A glycine on the target, a tail assembly chaperone, marks the middle of the binding site. It sits where a short loop runs into a strand, and having no side chain, it leaves the backbone accessible beside an isoleucine and a valine. A nearby loop and helix complete the site.

Target sequence: MATEIYKTKDIILSDGTVVEISPLKIKYLRKIMDSFENVKNAKGDLAAISALTECARICMEQFKPEIAVSVEVLEDSVSLDTIYDILDIGAGIKLKKDSEESVKDQAQKSGSTWEELDIAKLESEVFLLGIWKNYDELERSLALPELMSLLSQKRENDYDNKKFFAAIQGIDLDKNVKKTNAWEDMKARVFSKGQAKDSSDILALQGINAQQAGFGIGLGLDYEQVKS

The binder is a nanobody of 121 residues, with this starting sequence: QVQLQESGGGLVQPGGSLRLSCAASGFTFSDSVMSWVRQAPGEGREWVSSIKTNTGTTYYADSVKGRFTIARDNVKNTLYLLMDSLKSDDTAVYYCARQDLPTPTPGYDYWGQGTQVTVSS

The two are predicted to dock like this:
């Protein structure tokens, strides 16, 4: 059964219509990645807020294109508080509306979940599953949390395959691997990560690359562990 | 054929209460988003409240939050608006409306005739 791996949120437009916000498909997230640089480079708070509104307009191209035709139409339909919700849920851009820090300063402190990721590299690893005809199809069909979930599972399967292959050949490999210190050192490192009890913990067992990629051991992606 | 018919409007004193009803037919009421929208004399339409009929999730404009309650009855296909602590600013024609979910067209596709609510001393 499909398990939800991300949060959604309903927003209410000024005319009372309800729109569900979910994480953006990667195609739209790439537009946000380009547009978000304008927030960081904005000269003044008004320019930074205007740049954020453009980011939210791009998000709404996926969810309600009718109000995404221009920044002016979007501003007539949603409040600034709703823009923060759109950016948080849709684009993984977490900014605090009640913060003393300016929008620009928050954006420069990595106000997004994806800025530390090489998405093209991650896409290529998942593309090897052979499901999509090309990268355009992949980017139209997957949101970032879905990409990360697939990547996590693929890396787990690859590790299990390596363990299975080594076990099949274990007679020869066991002789060569039975330098006790190295094996015990590896086991100690695994036990020092004794919190590795589910699939996100398996990413921690796969080491520093998961931490550098910002995978969800609470380190870089702000999608929460959701029960459903 | 979609039909929405409001009732329950009237004249009340400030601080008073009213319950509006909207009888719905011609569509699957229990899987829709229904709204109350009001229009004061000489003003544009102002959204009041919305409800997702399948989940019961409710939304309110800031001007009515805490005073108004939207509800639905999926057996009777009826939308309600319970209005408490009424103010003169609440004087308007109140419309029941259905959100147009299956099309990219913004807004509401069907409206009732409206019911007048007048709050005056």
């Amino acid at each position: 059964m499909a398990t939800e791996i991300y949060k959604t949120k309903d927003i209410i437009l000024s005319d009372g219509t309800v729109v569900e916000i979910s994480p953006l498909k990667i195609k739209y997230l790439r537009k946000i990645m380009d547009s978000f640089e304008n927030v960081k480079n904005a000269k003044g708070d008004l320019a930074a807020i205007s740049a954020l509104t453009e980011c939210a307009r791009i998000c709404m191209e996926q969810f309600k294109p009718e109000i995404a035709v221009s920044v002016e139409v979007l501003e007539d339909s949603v409040s600034l508080d709703t823009i923060y919700d759109i950016l948080d849920i849709g684009a993984g851009i977490k900014l605090k509306k009640d913060s003393e820090e300016s929008v620009k300063d928050q954006a420069q402190k990595s106000g997004s979940t994806w800025e530390e990721l090489d998405i093209a590299k991650l896409e290529s690893e998942v593309f090897l599953l052979g499901i999509w005809k090309n990268y355009d199809e992949l980017e139209r069909s997957l949101a970032l949390p879905e990409l990360m979930s697939l990547l996590s599972q693929k890396r787990e399967n690859d590790y299990d395959n390596k363990k299975f292959f080594a076990a099949i050949q274990g007679i020869d490999l066991d002789k060569n691997v039975k330098k006790t210190n190295a094996w015990e050192d590896m086991k100690a490192r695994v036990f020092s990560k004794g919190q590795a009890k589910d699939s996100s913990d398996i990413l921690a067992l796969q080491g520093i690359n998961a931490q550098q990629a910002g995978f969800g051991i609470g380190l870089g992606l702000d999608y929460e562990q959701v029960k459903s | 054929q979609v039909q929405l018919q409001e009732s329950g409007g009237g004249l009340v004193q400030p601080g008073g209460s009213l319950r509006l009803s909207c009888a719905a037919s011609g569509f699957t009421f229990s899987d829709s988003v229904m709204s109350w929208v009001r229009q004061a004399p000489g003003e544009g339409r102002e959204w009041v409240s919305s409800i997702k009929t399948n989940t019961g999730t409710t939304y309110y404009a800031d001007s009515v939050k805490g005073r108004f309650t939207i509800a639905r009855d999926n057996v009777k296909n009826t939308l309600y608006l319970l209005m408490d602590s009424l103010k003169s600013d609440d004087t308007a024609v109140y419309y029941c409306a259905r959100q147009d979910l299956p099309t990219p067209t913004p807004g509401y596709d069907y409206w009732g005739q409206g019911t007048q609510v007048t709050v005056s001393s």

Numbering is sequential along each chain and follows no antibody scheme. All structures and binding effects described here are computed, not measured.

In the starting model, the nanobody's framework residue Trp47 lies against target Ile12, Asp15 and Gly16, and Val33 in CDR1 meets target Val18. CDR2 reaches target Asp10, Ile12, Gly16 and Val18, while CDR3 runs along Asp15 to Val18 and extends to Glu66 in the helix. Each step mutates the best design so far, called the reference, and is compared with it. All mutations are in the binder.

## Step 1: Thr105Tyr

Thr105Tyr in CDR3 gives a predicted loss and is not kept. Thr105 hydrogen-bonds to target Glu66 through its backbone, whereas the tyrosine variant cannot be placed reliably on the target. Tyrosine has the same backbone groups, so its bulky ring may instead disturb how the loop sits beside the helix.

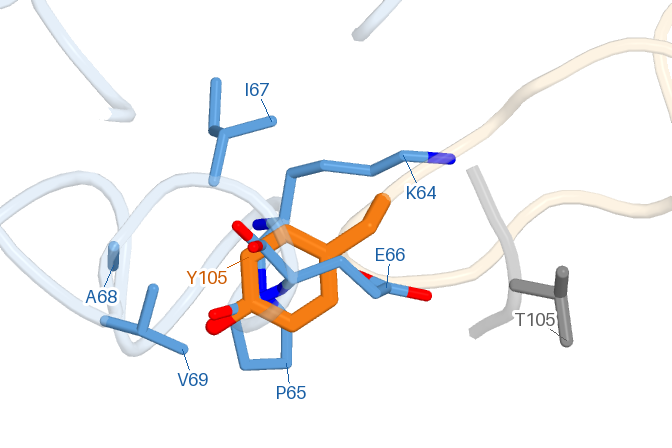
Thr105Tyr laid onto the earlier pose, with the old side chain in gray, the new one in orange and target Lys64 to Val69 in blue. Throughout, dashed lines are the polar contacts of just the one model drawn; only those that persist from model to model count as bonds in the text.

## Step 2: Thr103Ser

With Thr103Ser in CDR3, the modelled interface improves, and the variant becomes the reference. Both threonine and serine only graze target Glu66, so the contacts do not explain the gain. Removing the branching methyl group may let the loop settle more easily.

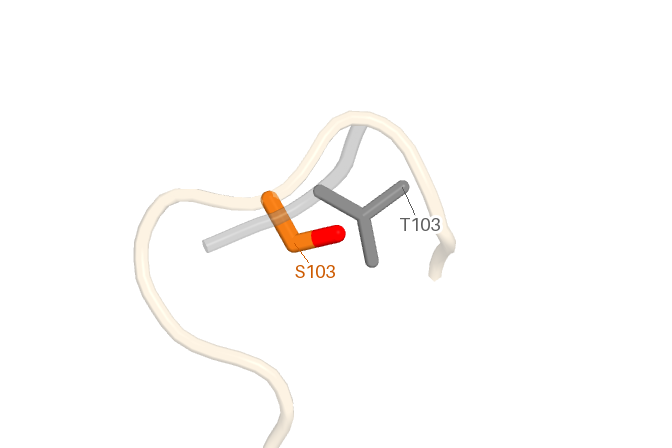
Thr103Ser, with no target residue near enough to be drawn.

## Step 3: Ser30Asp

Ser30Asp in CDR1 leaves the prediction essentially unchanged, and Ser30 stays. Neither residue keeps a stable contact with the target, so the added negative charge probably has little to attract or repel.

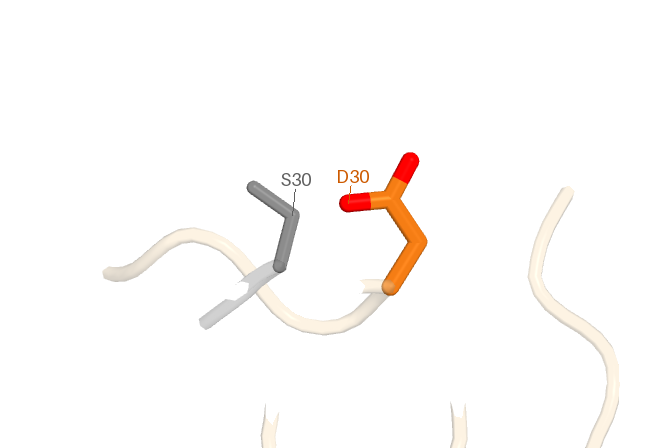
Ser30Asp, with no target residue in drawing range.

## Step 4: Tyr108Val

The predicted effect of Tyr108Val in CDR3 is strongly negative, and the reference stands. Tyr108 hydrogen-bonds to the backbone of target Asp15 and rests against Asp15 and Thr17. The valine variant has no dependable binding geometry. Valine is short and lacks a hydroxyl, so it probably can neither make that bond nor cover the same surface.

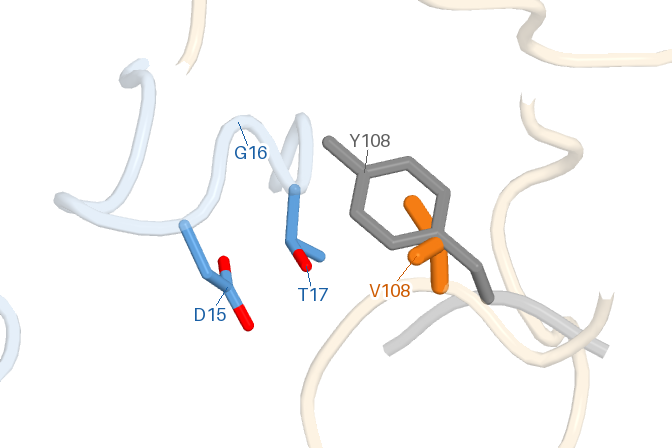
Tyr108Val beside target Asp15, Gly16 and Thr17.

## Step 5: Gln99Arg

Gln99Arg, near the start of CDR3, brings a large predicted loss and is discarded. Gln99 lies against target Thr17 and Val18 and hydrogen-bonds to the Val18 backbone. With arginine, the binder's position becomes uncertain. Arginine can donate hydrogen bonds, but it is longer, charged and unable to accept one as an amide does, which may make it a poor partner for this strand.

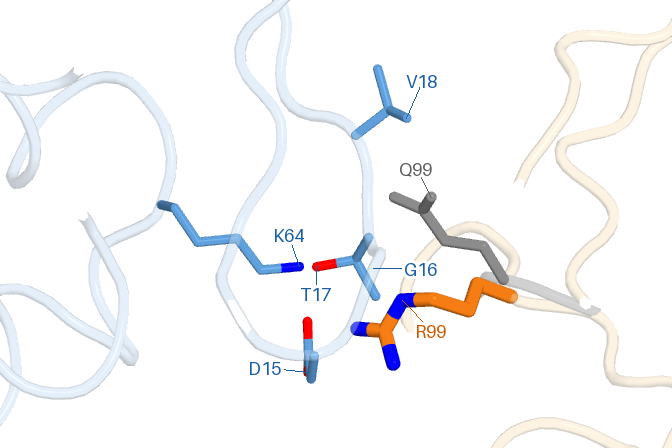
Gln99Arg laid onto the earlier pose, with target Asp15 to Val18 and Lys64.

## Step 6: Gln99Leu

The modelled interface deteriorates sharply with Gln99Leu, so glutamine stays. Leucine is close to glutamine in size, but its side chain cannot bond to the backbone of target Val18, and no convincing complex emerges. This suggests that filling the space is not enough without the polar group.

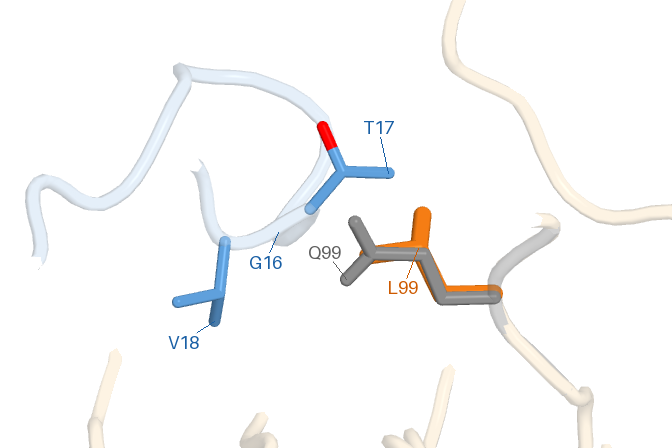
Gln99Leu superimposed on the earlier pose, beside target Gly16, Thr17 and Val18.

## Step 7: Gln99Val

For Gln99Val, the predicted effect is also strongly negative, and the reference is unchanged. The model offers no trustworthy arrangement to replace glutamine's contacts with target Thr17 and Val18. Valine gives up both reach and the amide, consistent with a need for a polar group that extends to the target backbone.

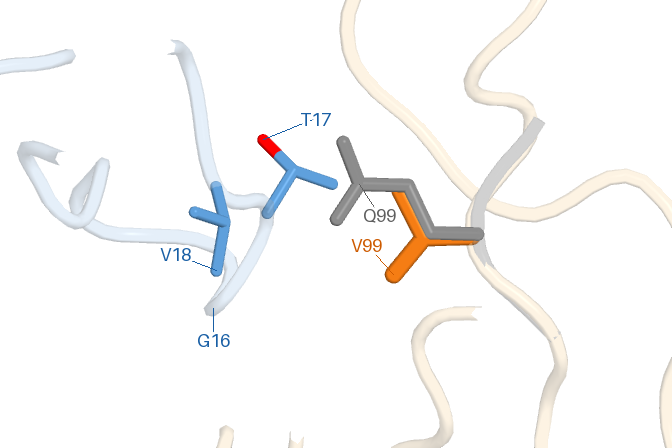
Gln99Val laid onto the earlier pose, with target Gly16, Thr17 and Val18.

## Step 8: Ser50Tyr and Thr105Tyr

Combining Ser50Tyr in CDR2 with Thr105Tyr in CDR3 produces a large predicted loss, and neither is kept. In the reference, Ser50 hydrogen-bonds to the backbone of target Gly16, and Thr105 now only brushes Glu66. The double variant is not placed with any certainty. Thr105Tyr is already unfavorable alone in step 1, and a ring at position 50 may add crowding near target Gly16, but its share is not isolated.

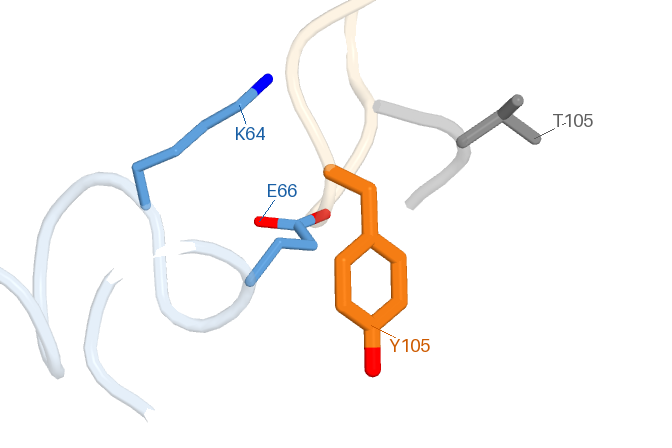
Thr105Tyr in the variant laid onto the earlier pose, near target Lys64 and Glu66.

## Step 9: Tyr59Asn

Tyr59Asn in CDR2 makes the modelled interface deteriorate severely and is dropped. The Tyr59 ring covers target Ile12 and Val18, while the asparagine variant lacks a well-defined position on the target. A small polar amide is probably a poor substitute for a broad ring over these hydrophobic side chains.

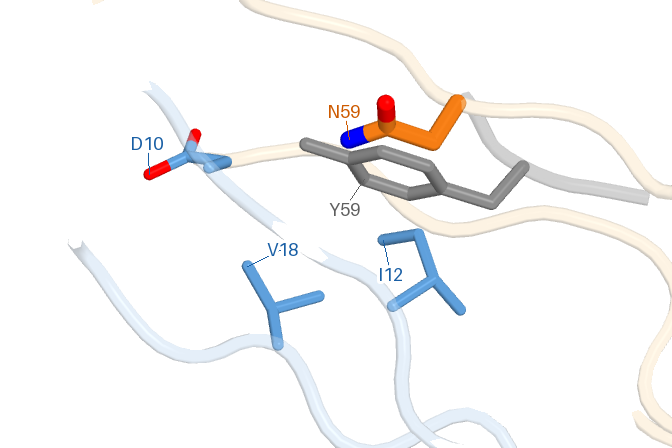
Tyr59Asn with target Asp10, Ile12 and Val18.

## Step 10: Pro104Tyr

The predicted effect of Pro104Tyr in CDR3 is neutral, and proline is retained. Pro104 makes only glancing contact with target Glu66. Tyrosine settles against target Pro65, as aromatic rings often do with proline, but binder Pro106 loses its packing against Glu66. The two changes may offset each other.

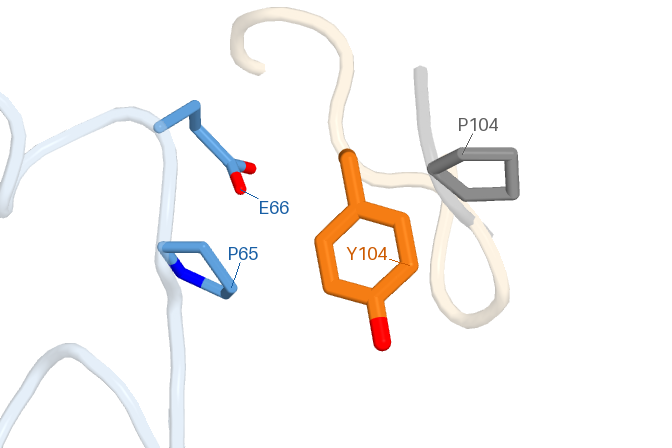
Pro104Tyr next to target Pro65 and Glu66.

## Step 11: Pro102Tyr and Thr105Gln

Together, Pro102Tyr and Thr105Gln in CDR3 yield a predicted gain, and both join Ser103 in the reference. Position 102 has no persistent target contact before or after, and Gln105 gives up threonine's slight touch on target Glu66. Direct contacts therefore do not account for the gain. A change in loop shape is plausible, but neither mutation can be credited separately.

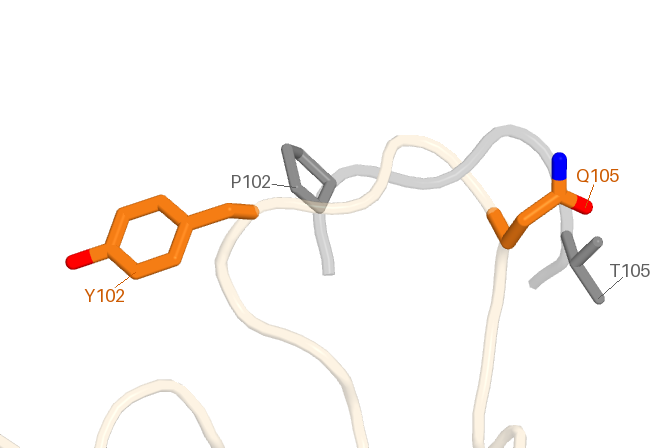
Pro102Tyr and Thr105Gln, with the old binder laid onto the new pose and no target residue close enough to draw.

## Step 12: Val33Leu

With Val33Leu in CDR1, the modelled interface holds about level, so Val33 remains. Valine contacts target Val18, and the longer leucine reaches Thr17 as well. Meanwhile, binder Pro106 trades its contact with target Glu66 for one with Val19. The position appears to accept a slightly larger hydrophobic residue without net benefit.

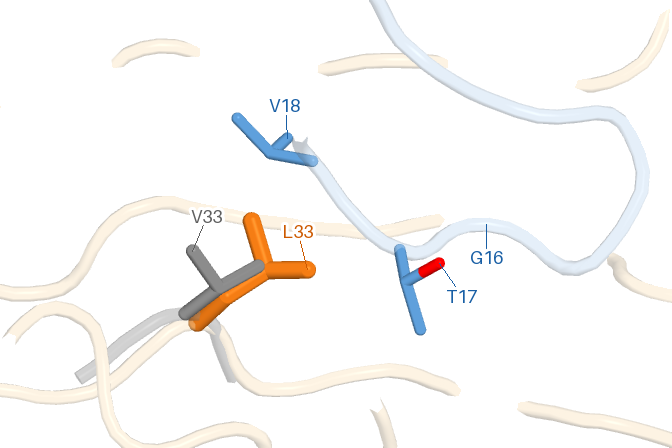
Val33Leu beside target Gly16, Thr17 and Val18.

## Step 13: Ser50Tyr and Gly107Thr

Pairing Ser50Tyr in CDR2 with Gly107Thr in CDR3 has a strongly negative predicted effect, and both are set aside. In the reference, Ser50 bonds to the backbone of target Gly16, and Gly107 lightly touches Thr17 and Lys64. The variant yields no reliable model of the complex. Both mutations add bulk close to the target, and threonine also restricts a backbone that glycine leaves flexible, so either or both could be responsible.

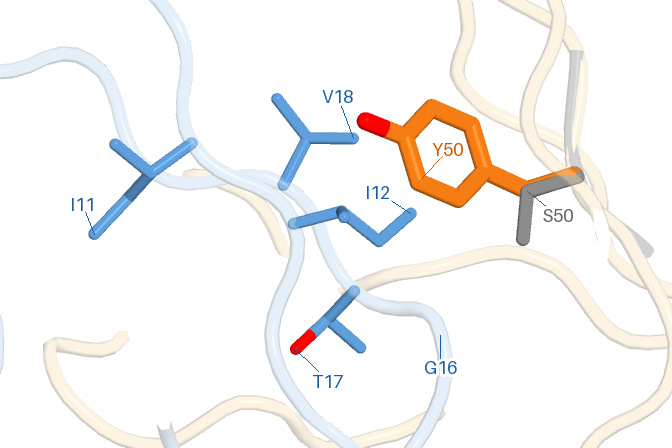
Ser50Tyr in the variant laid onto the earlier pose, with target Ile11, Ile12 and Gly16 to Val18.

## Step 14: Ser50Ile

Ser50Ile gives a predicted gain and is carried into the reference. Serine's hydrogen bond to the backbone of target Gly16 gives way to isoleucine packing against Ile12, Gly16 and Val18. A branched aliphatic side chain seems to suit the space that the glycine leaves beside its hydrophobic neighbors.

The binder also shifts. Its Tyr59 now hydrogen-bonds to and lies against target Asp10, and its Gln99 gains a bond to the Gly16 backbone. In exchange, binder Tyr59, Pro106 and Tyr108 lose packing with target Val18, Glu66 and Thr17, respectively. The gain may reflect this whole rearrangement as well as the local fit.

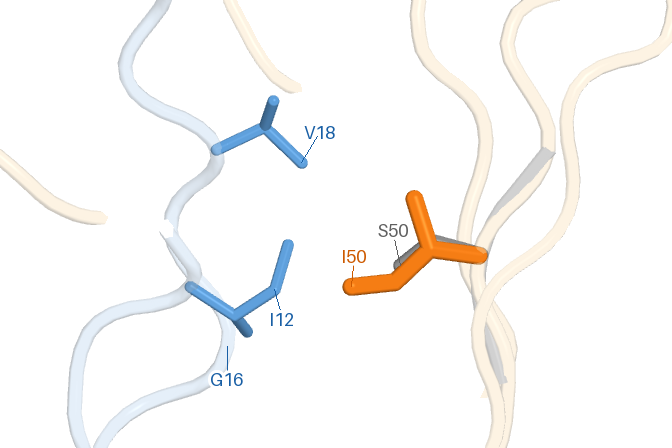
Ser50Ile with target Ile12, Gly16 and Val18, the old binder laid onto the new pose.

## Step 15: Gln105Glu

Gln105Glu brings neither a predicted gain nor a loss, and glutamine is kept. In the current reference, Gln105 rests against target Glu66, and glutamate does the same. Like charges might be expected to repel, so the contact may be exposed enough to solvent for charge to matter little.

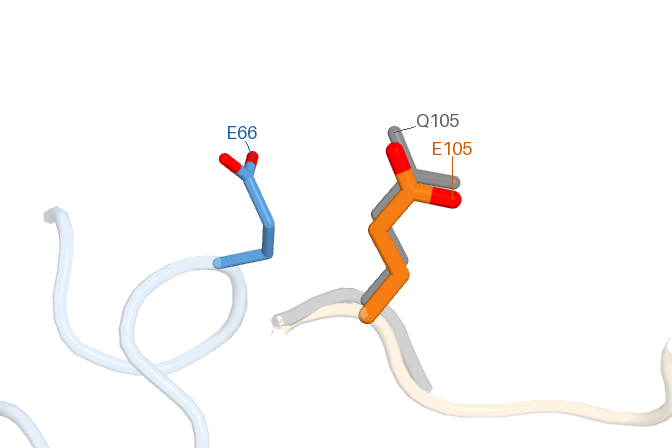
Gln105Glu beside target Glu66.

## Step 16: Gln99Thr

The modelled interface deteriorates with Gln99Thr, which is not adopted. Gln99 now hydrogen-bonds to the backbone of target Gly16 and Val18 and lies against Thr17, whereas threonine only skims Thr17 and Val18. Threonine is polar but apparently too short to make these bonds. Its loss is milder than the others at this position, though it is judged against a different reference.

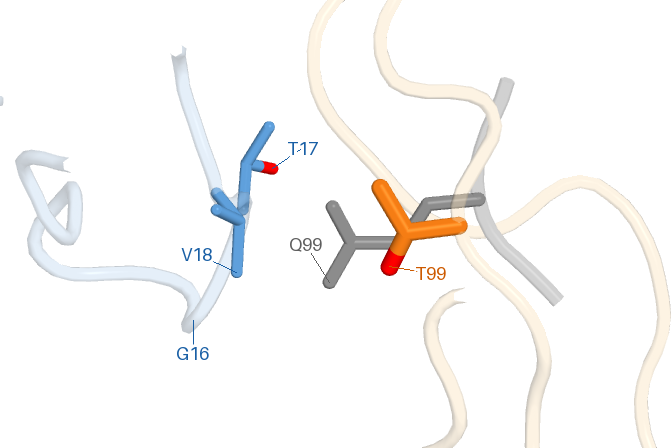
Gln99Thr with target Gly16, Thr17 and Val18.

## Step 17: Tyr102Phe

Tyr102Phe in CDR3 has no appreciable predicted effect, and tyrosine stays. Tyr102 has marginal contact with target Lys64, and phenylalanine has no lasting contact at all. The hydroxyl therefore seems to contribute little.

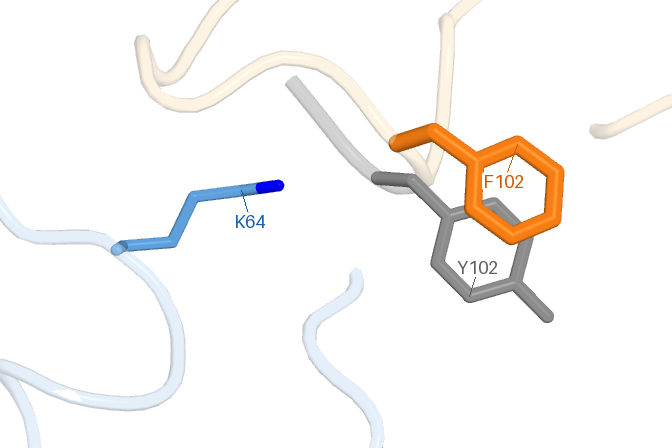
Tyr102Phe near target Lys64.

## The resulting design

The best design overall is the reference from step 14, which carries Ser50Ile, Pro102Tyr, Thr103Ser and Thr105Gln. It shows a large predicted gain over the start, and its interface is modelled with moderate confidence.

Final sequence: QVQLQESGGGLVQPGGSLRLSCAASGFTFSDSVMSWVRQAPGEGREWVSIIKTNTGTTYYADSVKGRFTIARDNVKNTLYLLMDSLKSDDTAVYYCARQDLYSPQPGYDYWGQGTQVTVSS

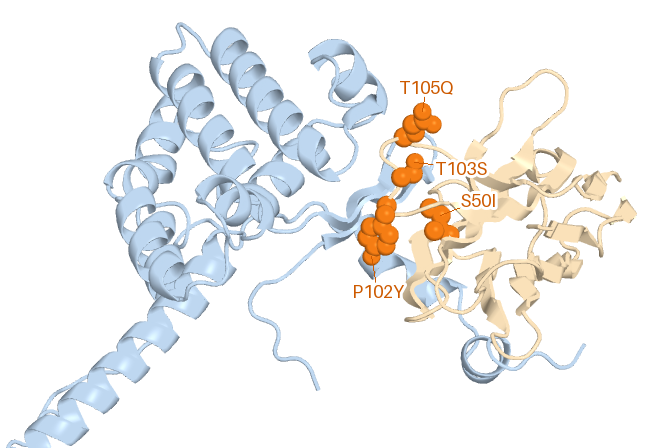
The whole final complex, with the target in pale blue, the binder in pale orange and the side chains that differ from the start as orange spheres.

## What the predictions favor

The predictions favor a binder that covers target Ile12, Gly16 and Val18 with hydrophobic side chains. Binder Ile50 is preferred to serine, and Tyr59 supplies a ring against target Ile12 and a hydrogen bond to Asp10. Valine and leucine serve about equally at binder position 33. Binder Trp47 adds packing and Lys52 forms a salt bridge with target Asp10, although neither is varied here.

They also favor polar groups that reach the target's exposed backbone. Binder Gln99, whose amide bonds to target Gly16 and Val18, outranks arginine, leucine, valine and threonine. Binder Tyr108, bonded to target Asp15, is strongly preferred to valine.

The middle of CDR3 meets the target largely through its backbone and prolines. Binder Leu101 and Ser103 make backbone hydrogen bonds to target Lys64, as Pro104 does to Glu66 and Gly107 to Thr17. Binder Pro104 also rests against target Pro65, and Pro106 against Thr17 and Ile67. Serine at position 103 and the Tyr102 and Gln105 pair are favored, possibly through loop shape.

The changes to avoid, according to the predictions, are replacing binder Gln99, shrinking Tyr59 or Tyr108, and placing tyrosine at position 105. Tyrosine at position 50 and threonine at position 107 also warrant caution, although both appear only alongside another mutation.